# Fitting a minibinder to a tick protein

The surface covered by the binder is a group of helices and nearby loops toward the N-terminus of a reverse transcriptase zinc-binding domain-containing protein from Ixodidae, the hard ticks. All structures here, and all verdicts on whether a mutation helps, harms or preserves binding, come from computation rather than measurement.

Target sequence, possibly a single domain: MNWGGRHLSIFARATVCNLFFVAKLWYLLQVLSCSRFCIQKIHRVFAVFVWASTWERTSRTNLFRRVRYGGLSLCHLFIRQVVNRFLFLRDQIDPFLRTVIQVHLCGALPDFVVSTCDGQSGPLSAYLKEVAGAYRFLAVRFSLEYLSSVSRKRLTKDLVELSFSPPLYRALYSSLPGQDVLCRVKKMLIPPNMKTFFFNLHAGTLPVKTWLEEKDIFVPWTVNCLLCKQPESIEHVFLDCWDAVFYWDVLQRTLKKELPLTAHGIRYLPVEKTDSVPYDLIMVIGLHSLWKSRMAVRHADIDMRPACHYFTLSINQLLKMYSFFGETPDWLPVLEGLVSLRSVW

Starting minibinder, 90 residues: GISGYTQEEIEQFFSKEFIEAFYELMRSLIDNGVSEENIKEVLKLFVELIKFLLGDDVNVSPDELYDLVKDPDMSPEDFYDALIEILLNR

Predicted structure:
Amino acid sequence: MNWGGRHLSIFARATVCNLFFVAKLWYLLQVLSCSRFCIQKIHRVFAVFVWASTWERTSRTNLFRRVRYGGLSLCHLFIRQVVNRFLFLRDQIDPFLRTVIQVHLCGALPDFVVSTCDGQSGPLSAYLKEVAGAYRFLAVRFSLEYLSSVSRKRLTKDLVELSFSPPLYRALYSSLPGQDVLCRVKKMLIPPNMKTFFFNLHAGTLPVKTWLEEKDIFVPWTVNCLLCKQPESIEHVFLDCWDAVFYWDVLQRTLKKELPLTAHGIRYLPVEKTDSVPYDLIMVIGLHSLWKSRMAVRHADIDMRPACHYFTLSINQLLKMYSFFGETPDWLPVLEGLVSLRSVW
Amino acid sequence: GISGYTQEEIEQFFSKEFIEAFYELMRSLIDNGVSEENIKEVLKLFVELIKFLLGDDVNVSPDELYDLVKDPDMSPEDFYDALIEILLNR
């Protein structure tokens, strides 16, 4: 299949790490005298894979946050270790190992291990020190009642959420609709590069000229938009520049739908599927088309085209993709109107 | 069989930076005394990933990759070049 789907979205790259690397590198953590330094090295390999670069556009901790909270849901090896060591303690059914736990840990963990055990054993093994440490790490964060019954899956999820609060780029919009947008985009049947584009837009890491300047990356000539004299920011590129204003006007008139054209709306896509039309999906394509047009201008491409040209190309690509997978979305009649946008320019 | 992948197509899945970072991890594990058997298990996983993304007909083996990563004189760039050659020629 020589389809655009051979490329991986940033979401898919994180899933690949979870499916392939975590199981075996996890095993090595059990046999190594493994420090946080070793875990950091492994997490760096994951980050380089996910970003396809040594340059991480968001903080390292963002990889581990749930997609719903702005991250990529990558497995955190330290959290996984803590959970596994605790569950070894809580869920041990082998009578010999239960006796070993009672004898060696009743003194160290009197609030969890039955105190009637004979605690006359010698120093804790390295493994049992990790078990006791894992319990103490969790006991500071969760009640004993909760820890006594929680599933592995729930404990891992809750510990991640407790350890990695939502990133700052979501703080401005935390009370506004569309908080599940990354979950929706991850699942959309659209080209992988559009998914990665949207993640970067949402996270505020698209390389617009003002962002490049903020990161001390050389911007030749000016940070101003090449189409007008205003600084090239995310809001300018997608909302305020005359090409964006015209483009969205044409698209809204074609759809007969008011799109959420605000700083929040372009990042959270709060207008979702209505009357079987996936306005959030269409808007991702629309935003991506503006970005492609902007990149063509920035790179002085001989074939610079307006956004509606790239939109039409993207819709045609989507139709080929749906045909290949045997998908027949009930909004196909809307696609015919969208294909003709080029003729309005 | 011959996969027909170009270097550019391989790099869509496995950037030069990733391959070099993976080699550095393998060297770190070897230098810290991880056994040949355990290194080969990680390399087997990497081969499985290569075949998952590039196709089952790609001719690469964990033993072949181990011979590369065990060489203390190899640079990360040498490993990248060797891996790309293996993937393009098979």

Each variant is built on the incumbent, the best design so far, and compared with it. Mutations are always in the binder.

## 1. F13R

What happens when arginine replaces Phe13 in helix 1, which rests on the target's Arg6 and Leu8 and forms a backbone hydrogen bond with its Arg13?

Result: Predicted binding is weaker. The arginine keeps the hydrogen bond and the Arg6 contact but leaves Leu8, while binder Leu49 trades target Val16 and Phe20 for Phe49. Lost nonpolar packing may be the cost.

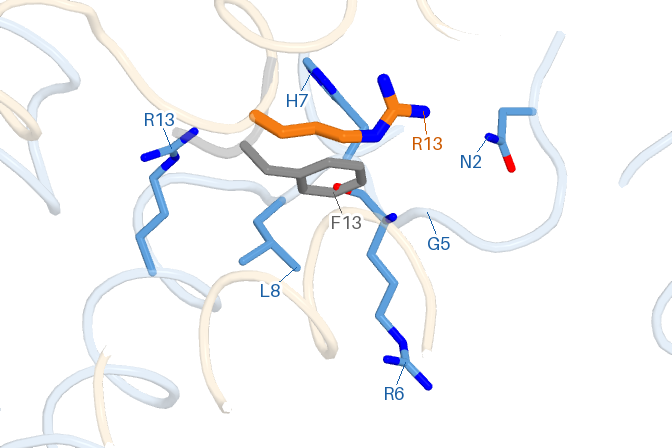
F13R near target Arg6, Leu8 and Arg13, with the old side chain gray, the new one orange and target residues blue. Each close-up shows one of several predicted models, with close polar atoms joined by dashes; the text goes by what most predictions agree on, which may be fewer bonds.

## 2. E24K and V34A

Glu24 in helix 2 forms a salt bridge with target Arg44, and loop residue Val34 touches target Leu32. How do lysine and alanine compare?

Result: The variant comes out behind in the prediction. Lys24 finds no lasting partner, and Ala34 only grazes Leu32. Charge reversal and a smaller side chain could each contribute.

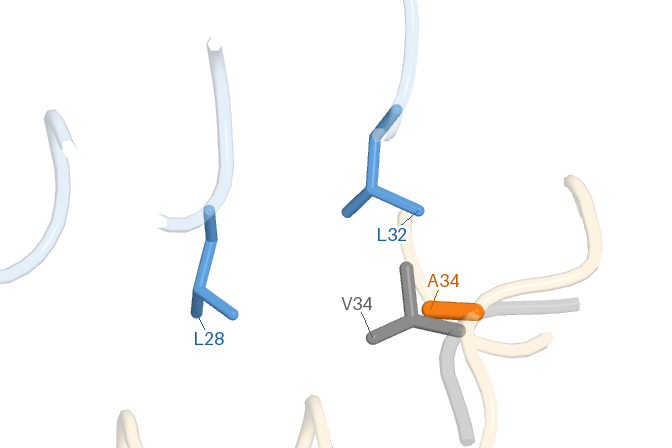
V34A beside target Leu28 and Leu32.

## 3. Q12F and F13Y

Binder Gln12 lies against target His7, Phe13 against Arg6 and Leu8, and both make backbone hydrogen bonds to target Arg13. What do phenylalanine and tyrosine do here?

Result: Predicted binding is greatly reduced. Phe12 keeps glutamine's contacts, while Tyr13 exchanges its bond to Arg13 for bonds to the backbone of Arg6 and His7. Farther away, the binder loses target Val48, Ala52 and Ser53, suggesting that the bulkier pair shifts its seating.

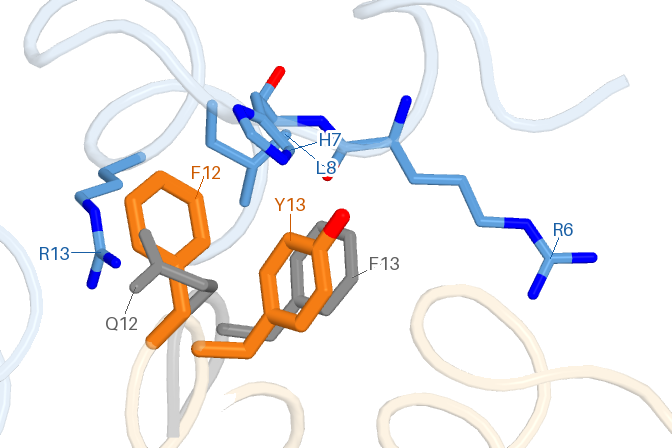
Q12F and F13Y with target Arg6, His7, Leu8 and Arg13.

## 4. F13W and F52A

What follows from enlarging Phe13, on target Arg6 and Leu8, while trimming helix 3's Phe52, on target Phe20?

Result: The modelled interface deteriorates sharply, and the binder cannot be placed reliably. Crowding by tryptophan or loss of the ring at 52 might be responsible.

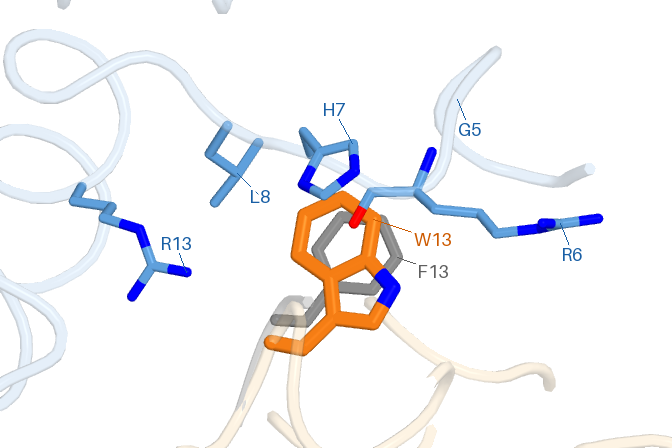
F13W near target Arg6, Leu8 and Arg13.

## 5. S15I and A21E

Loop residue Ser15 touches target Ala52, and Ala21 in helix 2 sits on target Val48. How do larger side chains fare?

Result: The pair is predicted to destabilize the complex severely, leaving no trustworthy binding position. Glutamate may press a charge against nonpolar Val48, though the branched isoleucine could also be at fault.

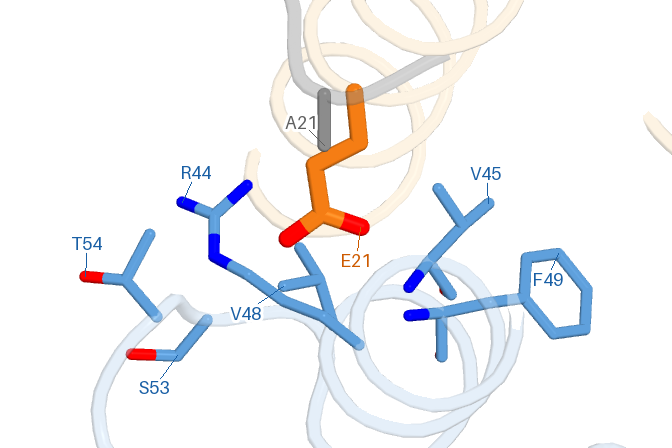
A21E near target Arg44, Val45 and Val48, with the variant overlaid on the earlier design's pose.

## 6. E41R

Glu41 in helix 3 has no consistent contact with the target. Does arginine make a difference?

Result: Predicted binding is improved, and this variant becomes the incumbent. Arg41 lies against target Leu28, although binder Leu49 loses target Val16. Arginine's longer side chain probably supplies packing surface that glutamate cannot.

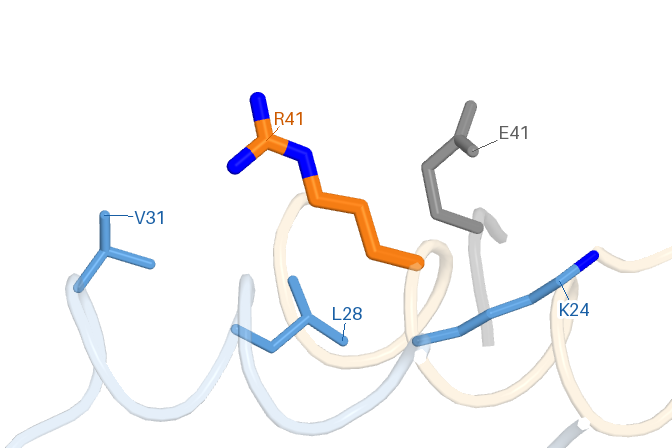
E41R beside target Lys24, Leu28 and Val31.

## 7. E17P and L45I

Glu17, at the start of helix 2, touches target Thr54, and Leu45 in helix 3 meets target Lys24 and Leu25. What do proline and isoleucine bring?

Result: The variant comes out ahead in the prediction, so both mutations are carried forward. Pro17 contacts Ser53, and Ile45 keeps leucine's partners. These contacts explain little. Proline often suits a helix's first turn and may steady it, but neither mutation is tested alone.

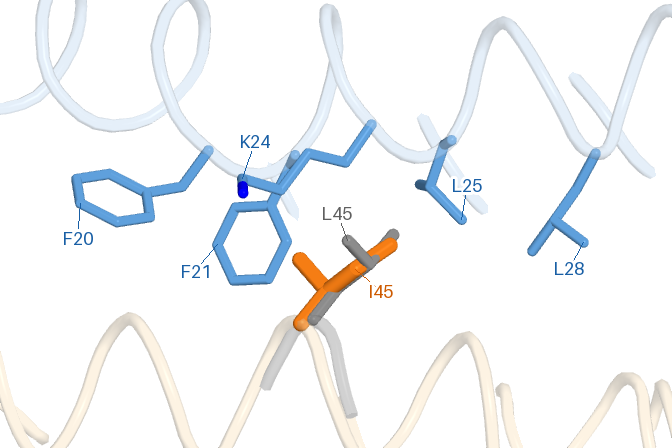
L45I among target Phe21, Lys24 and Leu25.

## 8. I45K and E48I

In helix 3, Ile45 rests on target Lys24 and Leu25, while Glu48 forms a salt bridge with that same lysine. What if the nonpolar position becomes charged and the charged one nonpolar?

Result: Predicted binding is much weaker, with no dependable arrangement of the complex. The pair puts a positive charge beside Lys24 and removes its acidic partner, a likely electrostatic mismatch.

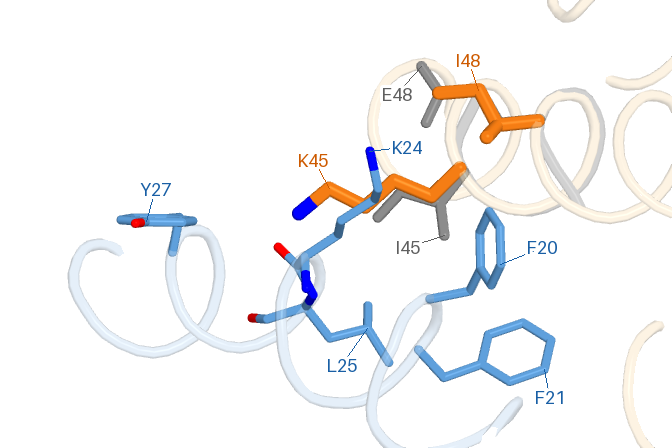
I45K and E48I near target Lys24 and Leu25, with the variant superimposed on the earlier design's pose.

## 9. E24D

In the current incumbent, binder Glu24 holds no stable target contact. Does shortening it by one carbon matter?

Result: Predicted binding is reduced. Asp24 merely brushes target Lys41, and the salt bridge between binder Glu9 and target Arg6 disappears. The local contacts give no clear cause, though aspartate has less reach and favors helices less than glutamate.

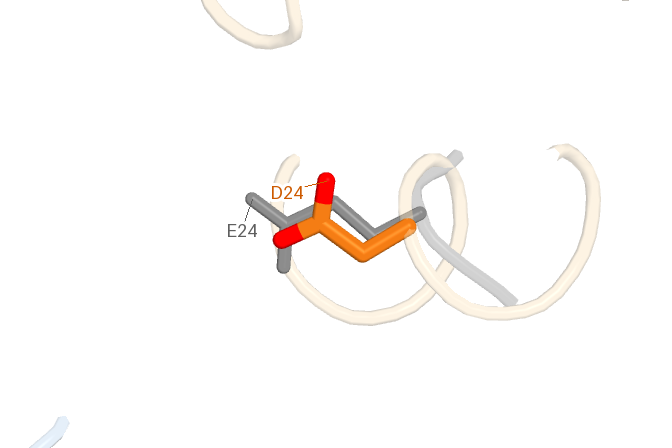
E24D, with no target residue near enough to draw.

## 10. L29F, I45S, L49H and F52Y

Leu29 in helix 2 skims target Cys38. In helix 3, Ile45 meets target Lys24 and Leu25, Leu49 meets Phe20 and Phe21, and Phe52 meets Phe20. What comes of changing them all?

Result: The modelled interface deteriorates greatly, and the binder's placement becomes uncertain. Polar serine and histidine on a hydrophobic face are plausible causes, but the effects cannot be separated.

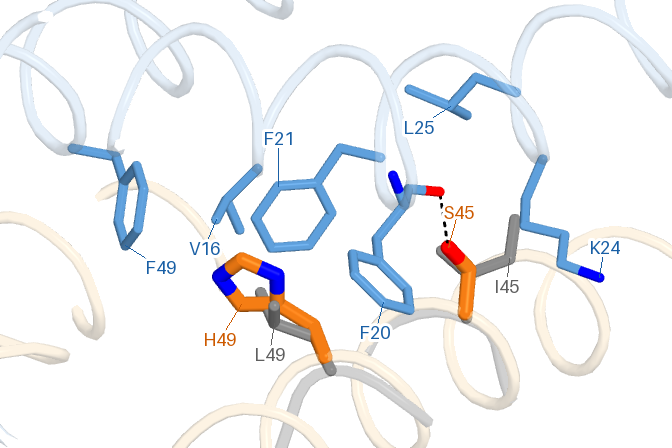
I45S and L49H near target Phe20, Phe21, Lys24 and Leu25.

## 11. F13K, F14L, L29F and N32E

Binder Phe13 touches target Arg6 and Leu8, Leu29 skims Cys38, and Phe14 and Asn32 lack steady partners. How does this combination across helices 1 and 2 fare?

Result: It is predicted to stabilize the complex and becomes the incumbent. Phe29 packs against target Cys38 and Ile42, and Glu32 forms a salt bridge with target Lys41. Lys13 touches Arg6 and bonds through its backbone to target Arg13, while Leu14 makes only glancing contacts.

The added packing and charge pairing may drive the gain. Lys13 resembles the arginine of variant 1, so it may simply be tolerated in this company.

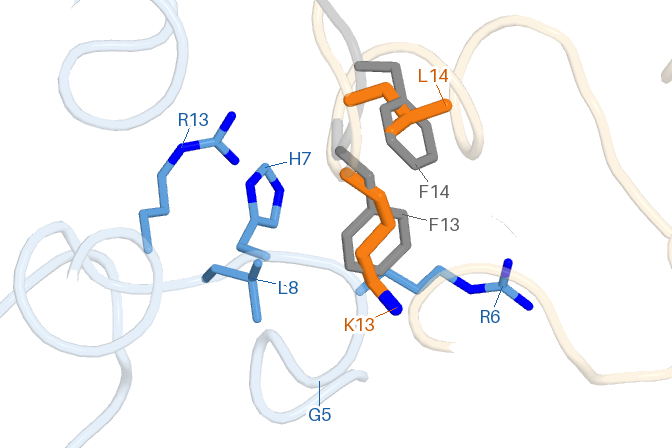
F13K and F14L near target Arg6, Leu8 and Arg13.

## 12. G4K and F52Y

Gly4, in the binder's opening loop, has no regular target contact, and Phe52 covers target Val16 and Phe20. What do lysine and tyrosine change?

Result: Predicted binding is stronger, and both mutations join the incumbent. Lys4 remains unpartnered and Tyr52 keeps the same neighbors, so the contacts leave the gain unexplained. F52Y, like L29F, also appears in variant 10, showing how a poor combination can hide an acceptable mutation.

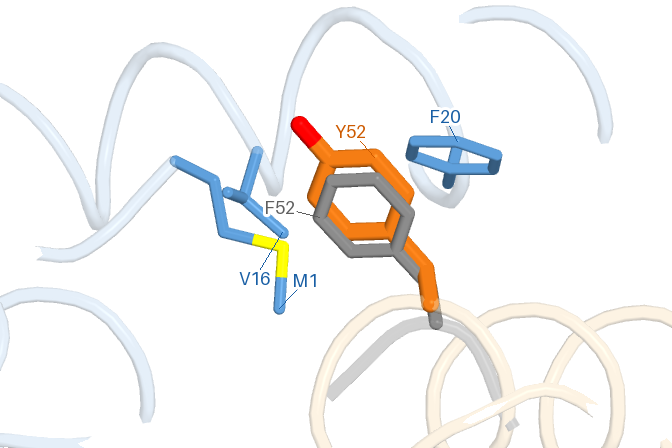
F52Y beside target Val16 and Phe20.

## 13. Q12N and L49R

Binder Gln12 makes a backbone hydrogen bond to target Arg13, and Leu49 sits on target Phe20. What is the effect of asparagine and arginine?

Result: The variant falls far behind in the prediction and binds elsewhere in the model. Arg49 meets target Trp242, Phe246 and Pro306 and forms a salt bridge with Asp243, while Asn12 makes a backbone hydrogen bond to Arg253. A charge at 49 probably suits the original aromatic patch poorly.

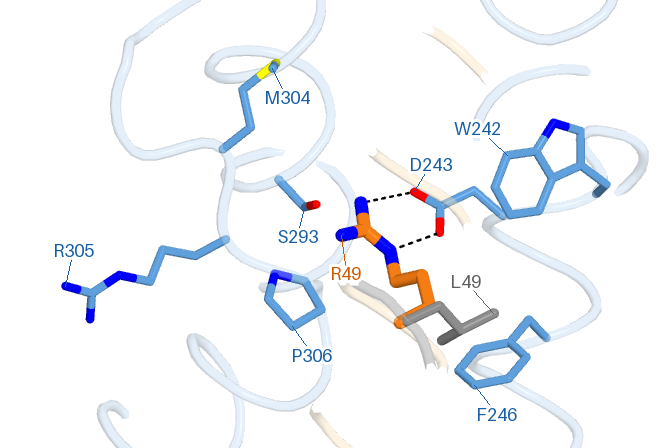
L49R near target Trp242, Asp243, Phe246 and Pro306, with the old binder overlaid on the new pose.

## 14. E24Y and E48K

In this incumbent, Glu24 forms a salt bridge with target Arg44, and Glu48 with target Lys24. How do tyrosine and lysine compare?

Result: Predicted binding is far weaker. Tyr24 has no persistent contact, and Lys48 only grazes target Phe20 and Lys24. Losing the salt bridges and bringing like charges together probably explains the drop.

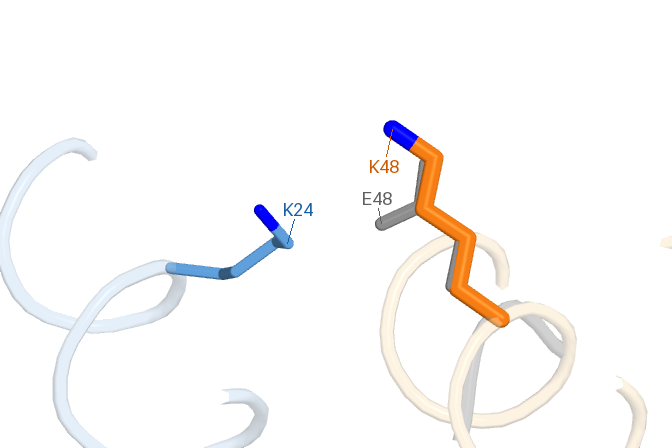
E48K beside target Lys24.

## What the predictions favor

The best design is variant 12, carrying G4K, F13K, F14L, E17P, L29F, N32E, E41R, L45I and F52Y. Its interface is modelled with confidence, and its predicted binding is much stronger than the starting design's.

Final sequence: GISKYTQEEIEQKLSKPFIEAFYELMRSFIDEGVSEENIKRVLKIFVELIKYLLGDDVNVSPDELYDLVKDPDMSPEDFYDALIEILLNR

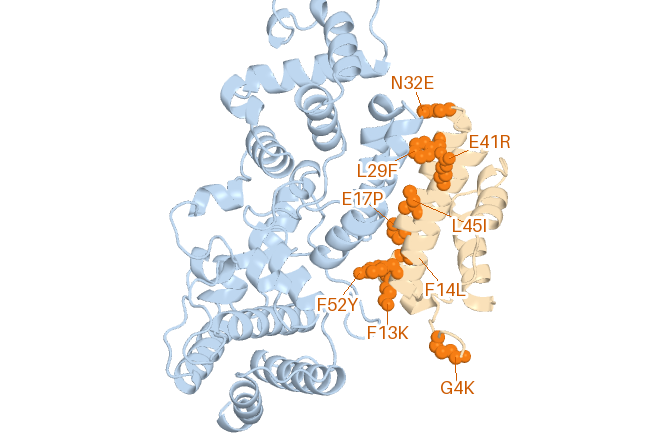
The final complex, with the target pale blue, the binder pale orange and side chains that differ from the start as orange spheres.

The predictions favor a hydrophobic face on helices 2 and 3. Binder Phe18, Leu25 and Phe29 cover target Cys38, Ile42, Val45 and Phe49, while Val42, Ile45, Leu49, Tyr52 and Leu53 cover target Val16, Phe20, Phe21 and Leu25. Arg41 adds a long side chain against target Leu28. Compact Ser15, Pro17 and Ala21 fit against target Ala52, Ser53 and Val48, and the backbone at binder positions 12 and 13 holds target Arg13.

The target's basic residues appear to want glutamates, at binder position 24 for Arg44, 32 for Lys41 and 48 for Lys24.

The modelled outcomes argue against replacing Glu24 or Glu48, putting polar or charged residues at 45 or 49, enlarging 15 and 21, adding bulkier rings at 12 and 13, or removing the ring at 52. Most of these cautions come from combined mutations, so each position's share remains an inference.